Designing a nanobody against a Roseobacter acylphosphatase

A surface that mixes hydrophobic side chains, carboxylates and exposed backbone poses a chemical problem: a binder must cover the nonpolar parts while compensating the polar groups for the water they lose. The site considered here, on an acylphosphatase from an uncultured Roseobacter species, has all three. All structures and effects on binding below are computed, and none has been measured.

Target sequence: MTCGAILTLTGQLSAESALPWIHHRGQLLNLAGWVRREDDQTIRMALAGPEPLIEAMEIACSLGPGDVLVDTITRARHTFDEKPDTFVML

Starting nanobody: EVQLVESGGGLVQPGGSLRLSCAASGYTSSIWVTGWYRQAPGKGREFVAAISDSGTTLYADSVKGRFTISRDNSKNTVYLQMNSLRAEDTAVYYCAAIYRGLLRIKYWGQGTQVTVSS

This is the structural model for those sequences.
């Protein structure tokens, strides 16, 4: 069963490499959905996929690339109107 | 406060194997993720592998298929089985732990040296 989640990352996230790194990680995990920078301190993503892979994305974001600091990740349940089949950077 | 102690490092020939251990003591009940990083001379720390309290695992691309992370909850210990070792795996290996709700703070061990040399 495919789960849906919104992850909101807050922290020191202004590095240009942060969004591409997260996008690449989601593709490697075969997750679908989207990722978007809200501002220098906030990145948000919507994920569709198996729960273990969504948790793996959470873990990856908490570990992060060395040039960012993630202070918090919040997670909320999300329902997609139409099941996504790719992971896009918005 | 949690204390992390790494062990199992040493000198090994290319193609060999080592198993690293990370024993946790103190405040262990809320650890979410335990993982391994490594740092070669003159380089930054790089992620190697991690395991969550639910058993979810994650590996860096450079070690996938060669390294296996596992956990023994009865011993509060996380293991890194390293097979098919290469010279580029030479580094100080650090164990790290993250609590739920305290993502900014990673708790680190002192490190254990792994040297892969013929």
């Amino acid at each position: 069963m495919t789960c849906g989640a919104i992850l909101t990352l807050t922290g020191q996230l202004s590095a240009e490499s942060a969004l591409p790194w997260i996008h690449h990680r989601g593709q490697l995990l075969n997750l679908a959905g989207w990722v978007r920078r809200e501002d220098d301190q906030t990145i948000r993503m919507a994920l569709a996929g198996p729960e273990p892979l969504i948790e793996a994305m959470e873990i990856a974001c908490s570990l992060g690339p060395g040039d960012v600091l993630v202070d918090t990740i919040t997670r909320a349940r999300h329902t997609f109107d139409e099941k996504p089949d790719t992971f896009v950077m918005l | 406060e949690v204390q992390l102690v790494e062990s199992g490092g040493g000198l090994v020939q290319p193609g060999g194997s080592l198993r690293l251990s990370c024993a946790a003591s103190g405040y262990t009940s809320s650890i979410w993720v335990t993982g391994w990083y490594r740092q070669a001379p003159g380089k930054g720390r790089e992620f190697v592998a991690a395991i969550s309290d639910s058993g979810t695992t994650l590996y860096a691309d450079s070690v996938k298929g060669r390294f296996t992370i596992s956990r023994d909850n009865s011993k509060n210990t996380v293991y890194l089985q390293m097979n098919s070792l290469r010279a580029e795996d030479t580094a100080v290996y650090y164990c790290a732990a993250i609590y739920r709700g305290l993502l900014r703070i990673k708790y680190w061990g002192q490190g254990t040296q792994v040297t892969v040399s013929s």

Numbering is sequential along each chain and follows no antibody scheme. Residues belong to the nanobody unless marked as the target's.

In the starting model, Trp32, Ser54 and Thr56 hydrogen-bond to target Glu55, while CDR1 and CDR2 gather around target Ile59 on the same helix. Tyr37, Phe47 and Lys106 cover target Leu63, and Arg104 forms a salt bridge with target Asp71 on a nearby strand. Each trial applies changes chosen by a script to the best design so far, the incumbent.

1. L102P replaces a CDR3 leucine that has no lasting contact with the target. Predicted affinity rises sharply, and the variant becomes the incumbent. Pro102 makes a backbone-to-backbone hydrogen bond with target Ile73, Arg104 gains a hydrogen bond to target Ser62, and Leu58 reaches target Ala56. Proline restricts the backbone and probably holds its own carbonyl toward the target strand.

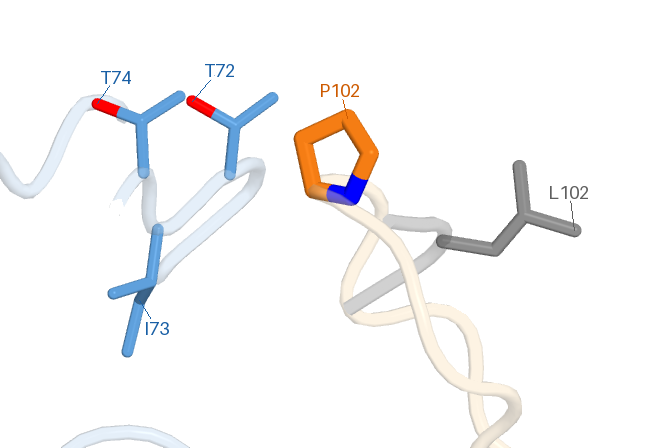
L102P beside target Thr72, Ile73 and Thr74, with the old binder laid onto the new pose; close-ups show old side chains in gray, new ones in orange and target residues in blue. Dashes in these pictures mark polar contacts in a single prediction; the text goes by what most predictions agree on, which may be fewer bonds.

2. P102V/R104H alters that proline and Arg104, which now forms a salt bridge with target Glu58 and hydrogen-bonds to target Ser62 and the backbone of target Asp71. Predicted affinity falls steeply, so the incumbent stays. The variant cannot be placed with confidence. Pairing with the strand may be disrupted, but neither change can be blamed alone.

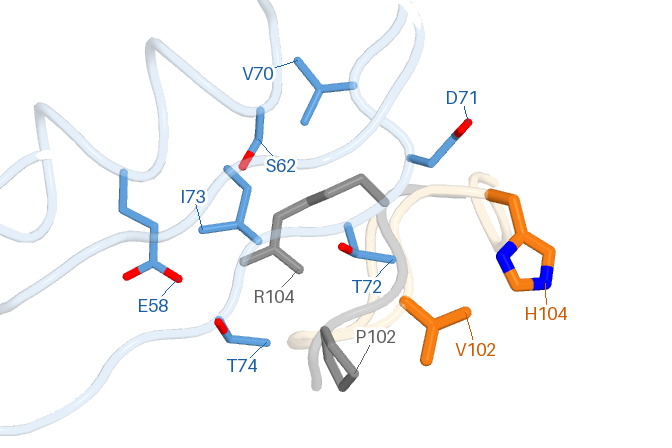
P102V/R104H laid onto the earlier pose, with target Glu58, Ser62 and Val70 to Thr74.

3. D53L/I98V/R104N changes Arg104 together with CDR2 Asp53, which lies near the like charge of target Glu55, and CDR3 Ile98, which grazes target Ser62. Predicted affinity rises, and all three changes are kept. Leu53 has no steady partner, while Val98 rests against target Ser62 and Leu63. Asn104 gives up the salt bridge but keeps the backbone pairing and bonds to the backbone of target Ser62 and Val70. Tyr37 gains a bond to the backbone of target Gly64, although Trp32 and Ser52 lose theirs to target Glu55. Less repulsion, closer packing and new backbone bonds could each contribute.

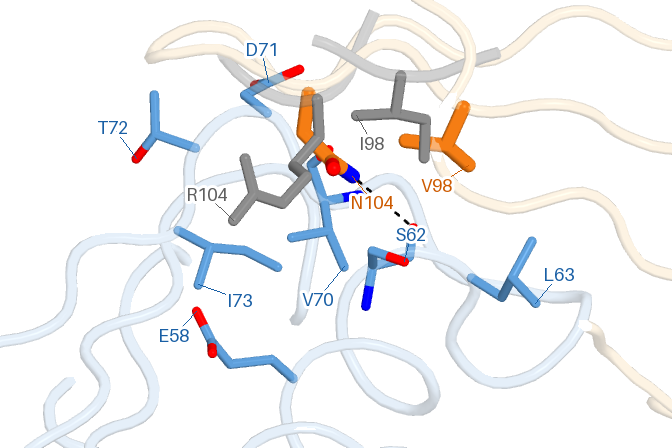
I98V and R104N with target Glu58, Ser62, Leu63 and Val70 to Ile73.

4. L58M exchanges a CDR2 leucine lying across target Ala56, Ile59 and Ala60. The result is a fall in predicted affinity, and leucine remains. Methionine touches the same three residues, so the contacts do not explain the loss.

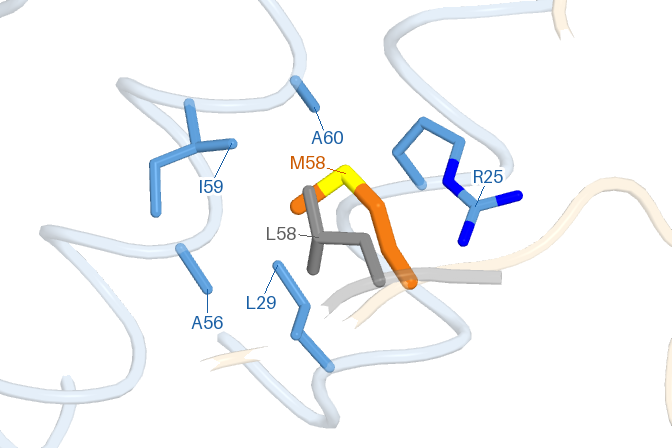
L58M among target Arg25, Leu29, Ala56, Ile59 and Ala60.

5. W32Y puts a smaller aromatic ring in CDR1, where tryptophan leans on target Glu58 and Ile59. Predicted affinity falls sharply, and the change is discarded. No reliable binding mode emerges, which suggests that tyrosine cannot reproduce the indole's broad contact with the helix.

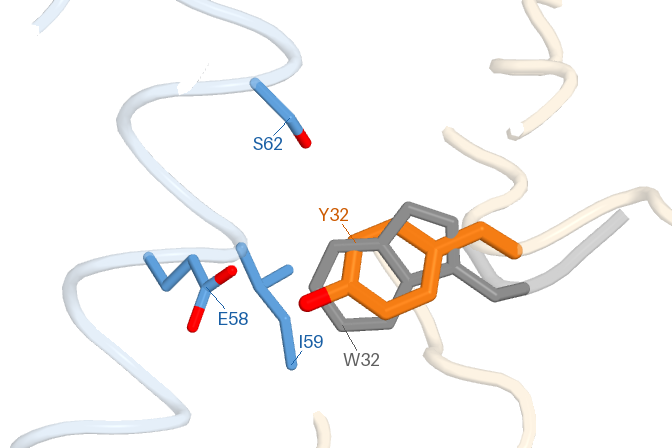
W32Y beside target Glu58, Ile59 and Ser62.

6. V33A shortens a CDR1 side chain that contacts target Ile59 and Leu63. Predicted affinity rises, making this the incumbent. Ala33 retains only target Ile59, and Ser52 and Thr56 lose packing against the helix. However, Trp32 recovers its hydrogen bond to target Glu55, and framework Asp61 meets target His24. The smaller residue may let the nanobody settle at a better angle.

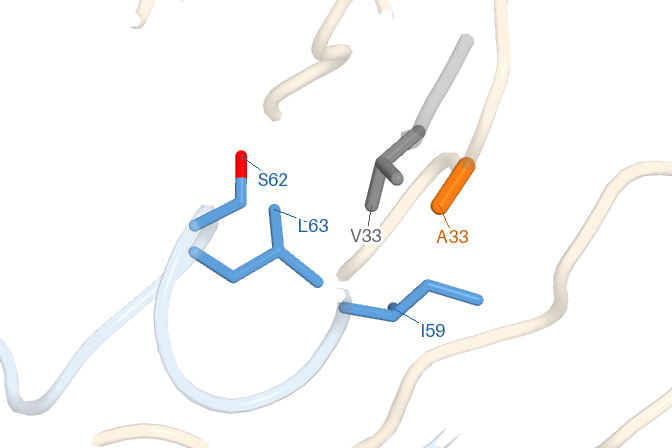
V33A with target Ile59, Ser62 and Leu63.

7. L58M/Y99K revisits Leu58, now packed against target Ala60 alone, and replaces CDR3 Tyr99, which has no steady target contact. The pair is carried forward with a rise in predicted affinity. Met58 spans target Ile59 and Ala60, framework Arg45 reaches target Gly66, and Lys99 finds no lasting partner. Methionine was unfavorable in trial 4, so either it suits the Ala33 background better or Lys99 supplies the gain, perhaps through distant attraction to this acidic site.

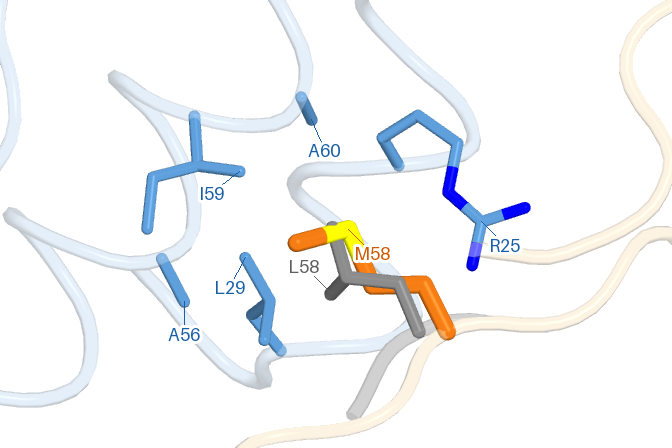
L58M with target Arg25, Leu29, Ala56, Ile59 and Ala60.

8. L103K introduces a charge where a CDR3 leucine only brushes target Asp71. A large fall in predicted affinity leaves the incumbent in place. Lys103 lies against target Thr72 without forming a salt bridge. Target Glu55 loses both its hydrogen bond from Trp32 and a salt bridge from Arg100, and Arg45 leaves target Gly66. The change seems to disturb the fit well beyond its own position.

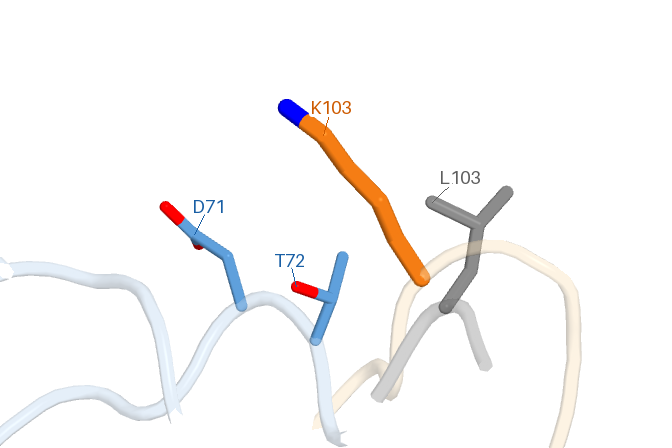
L103K beside target Asp71 and Thr72.

9. N104T replaces the asparagine that hydrogen-bonds to target Ser62, Val70 and Asp71, largely through their backbone. Predicted affinity falls a long way, and Asn104 is retained. The model finds no convincing pose. Threonine, branched close to the backbone, probably cannot link helix and strand as both asparagine and arginine do.

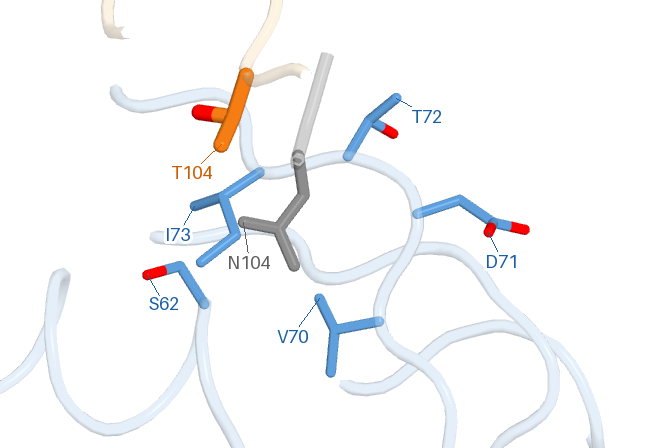
N104T with target Ser62 and Val70 to Ile73.

10. S52G removes a CDR2 side chain in marginal contact with target Ile59. Predicted affinity is essentially unchanged, and the incumbent stands. Gly52 remains just as peripheral. The salt bridge from Arg100 to target Glu55 disappears, suggesting that this bridge is not decisive by itself.

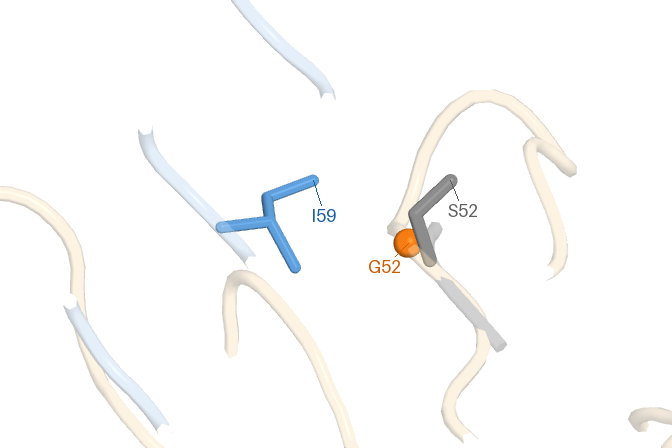
S52G beside target Ile59.

11. G35W places an indole at a CDR1 glycine just within reach of target Leu63. Predicted affinity falls heavily, and glycine stays. The complex can no longer be modelled confidently, plausibly because tryptophan crowds the space that the target leucine occupies.

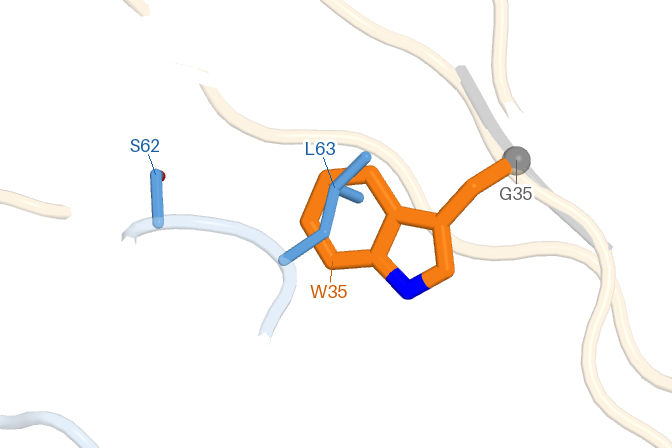
G35W laid onto the earlier pose, with target Ser62 and Leu63.

12. V98S substitutes a small polar residue for the valine resting on target Ser62 and Leu63. The change is rejected after a steep fall in predicted affinity. No dependable pose results. Since isoleucine and valine both support one, this position likely needs nonpolar bulk.

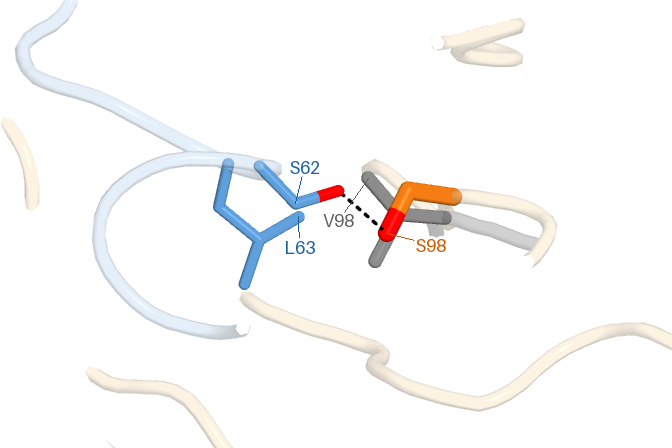
V98S beside target Ser62 and Leu63.

13. Y59T/P102M/N104S changes CDR2 Tyr59, whose backbone hydrogen-bonds to target Arg25, and the two residues paired with the backbone of target Ile73 and Asp71. Predicted affinity falls greatly, and none of the changes is kept. The placement of the variant is uncertain. Losing both strand anchors is a plausible cause, although the three effects cannot be separated.

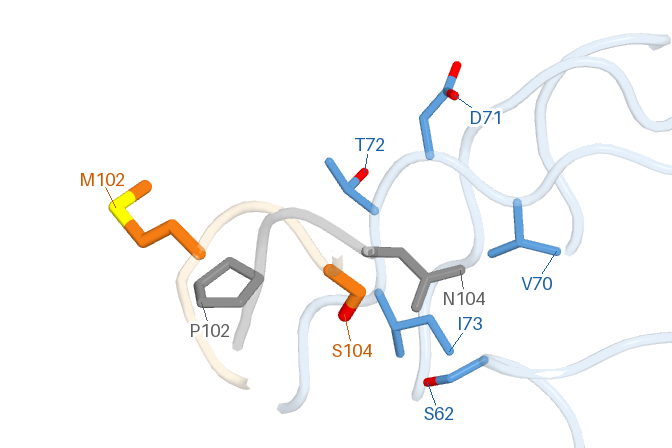
P102M and N104S with target Ser62 and Val70 to Ile73.

14. Y59I/G101S again replaces the tyrosine bonded to target Arg25, along with a CDR3 glycine that skims target Ile73. Predicted affinity falls far below that of the incumbent, which remains. Ile59 keeps only a faint contact with target Arg25, Ser101 adds no new contact, and Trp32 parts from target Glu55. Either tyrosine helps position its backbone or the CDR3 turn needs glycine's freedom; both may apply.

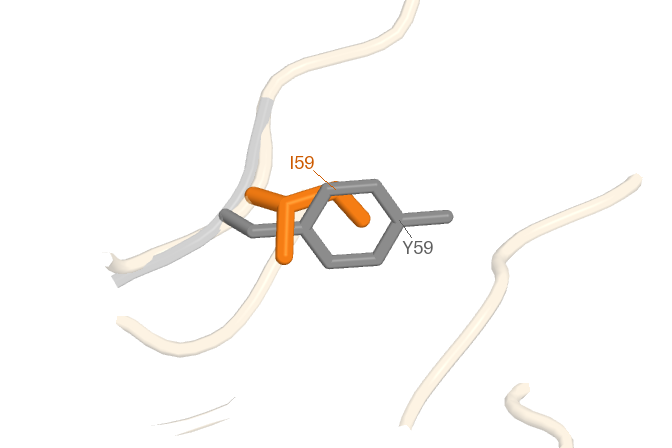
Y59I, with no target residue near enough to be drawn.

15. T56V/G101N/P102N alters CDR2 Thr56 and Gly101, which lightly touch target Ala56 and Ile73 respectively, and the proline bonded to target Ile73. Predicted affinity falls, and the set is dropped. All three new residues make only glancing contacts, the backbone bond at position 102 is gone, and Arg45 leaves target Gly66. This fits an organizing role for proline without isolating it.

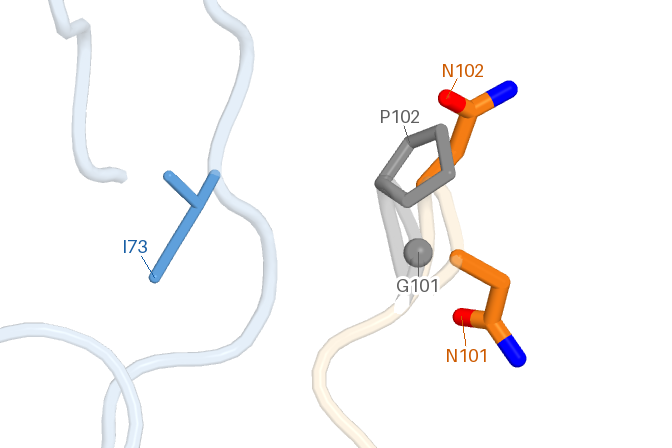
G101N and P102N beside target Ile73.

16. A50G deletes a CDR2 methyl group at the fringe of target Leu63. Alanine is retained because predicted affinity falls. Gly50 is similarly marginal, but Tyr37 loses its packing against target Leu63 and Trp32 loses its hold on target Glu55. New helix contacts from Trp32, Ala33 and Ser52 apparently do not compensate. The methyl may help support the surrounding surface.

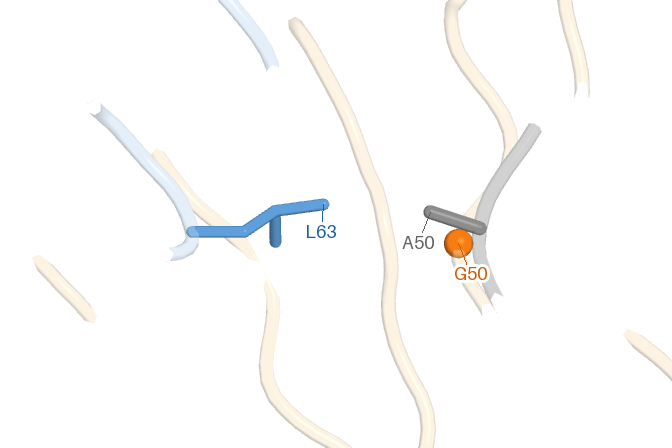
A50G beside target Leu63.

17. L103G strips the side chain from the leucine that brushes target Asp71. The fall in predicted affinity is large, and the incumbent holds. No well-defined complex is obtained. Taken with L103K, this suggests that leucine helps shape CDR3 despite contributing little direct contact.

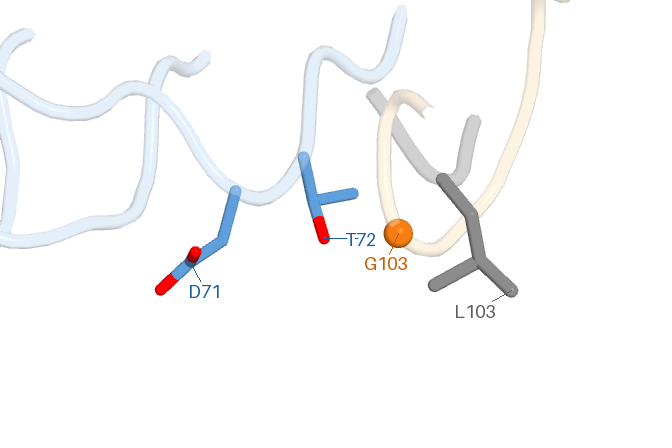
L103G with target Asp71 and Thr72.

18. R100N/N104Y replaces CDR3 Arg100, which forms salt bridges with target Glu55 and Glu58 near the like charge of target Arg75, and the asparagine bonded to target Ser62, Val70 and Asp71. Predicted affinity falls sharply, and both changes are discarded. The model cannot settle on a pose. Lost charge pairing, crowding by tyrosine, or both may be responsible.

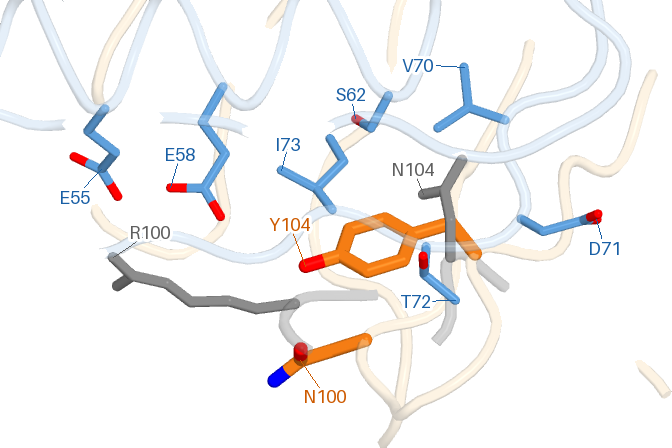
R100N/N104Y with target Glu55, Glu58, Ser62 and Val70 to Ile73.

The best design overall is the incumbent from trial 7, carrying V33A/D53L/L58M/I98V/Y99K/L102P/R104N. Its predicted affinity is far above that of the starting nanobody, and its interface is modelled with confidence.

Final sequence: EVQLVESGGGLVQPGGSLRLSCAASGYTSSIWATGWYRQAPGKGREFVAAISLSGTTMYADSVKGRFTISRDNSKNTVYLQMNSLRAEDTAVYYCAAVKRGPLNIKYWGQGTQVTVSS

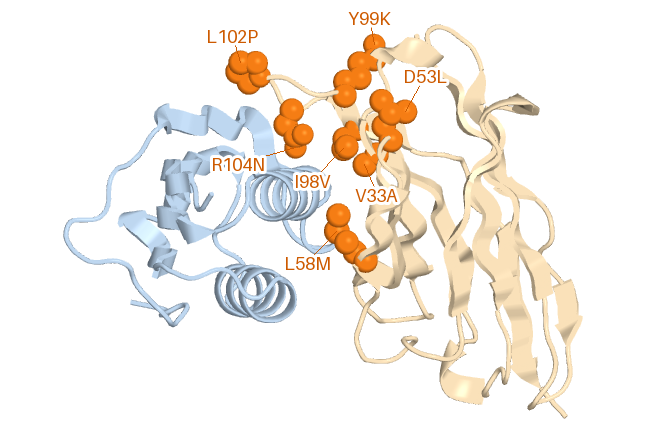
The whole final complex, with the target in pale blue, the nanobody in pale orange and side chains that differ from the start as orange spheres.

The predictions favor a binder that pairs with the target's strand while covering the adjacent helix. Proline at 102 presents its backbone to target Ile73 and gives the clearest gain from a single change. Asparagine at 104 pairs with target Asp71 and links target Ser62 and Val70, a role that threonine does not appear to fill.

On the helix, the favored arrangement has a broad indole at 32 against target Glu55, Glu58 and Ile59, a small alanine at 33, and a compact hydrophobic residue at 98 against target Ser62 and Leu63. A nonpolar side chain at 58 covers target Ile59 and Ala60, although methionine has no isolated advantage over leucine. Arg100 complements the target's glutamates, and position 53 no longer brings an acid near them, though neither feature is tested alone. Tyr37, Arg45 and Lys106 hold the stretch from target Leu63 to Gly66, while Phe47, Tyr59 and Asp61 meet target Trp21, Arg25 and His24, respectively.

The predictions argue against bulk at 35, tyrosine at 32, serine at 98 and glycine at 50. They also favor keeping leucine at 103 over lysine or glycine: a residue that scarcely meets the target is not necessarily free to change.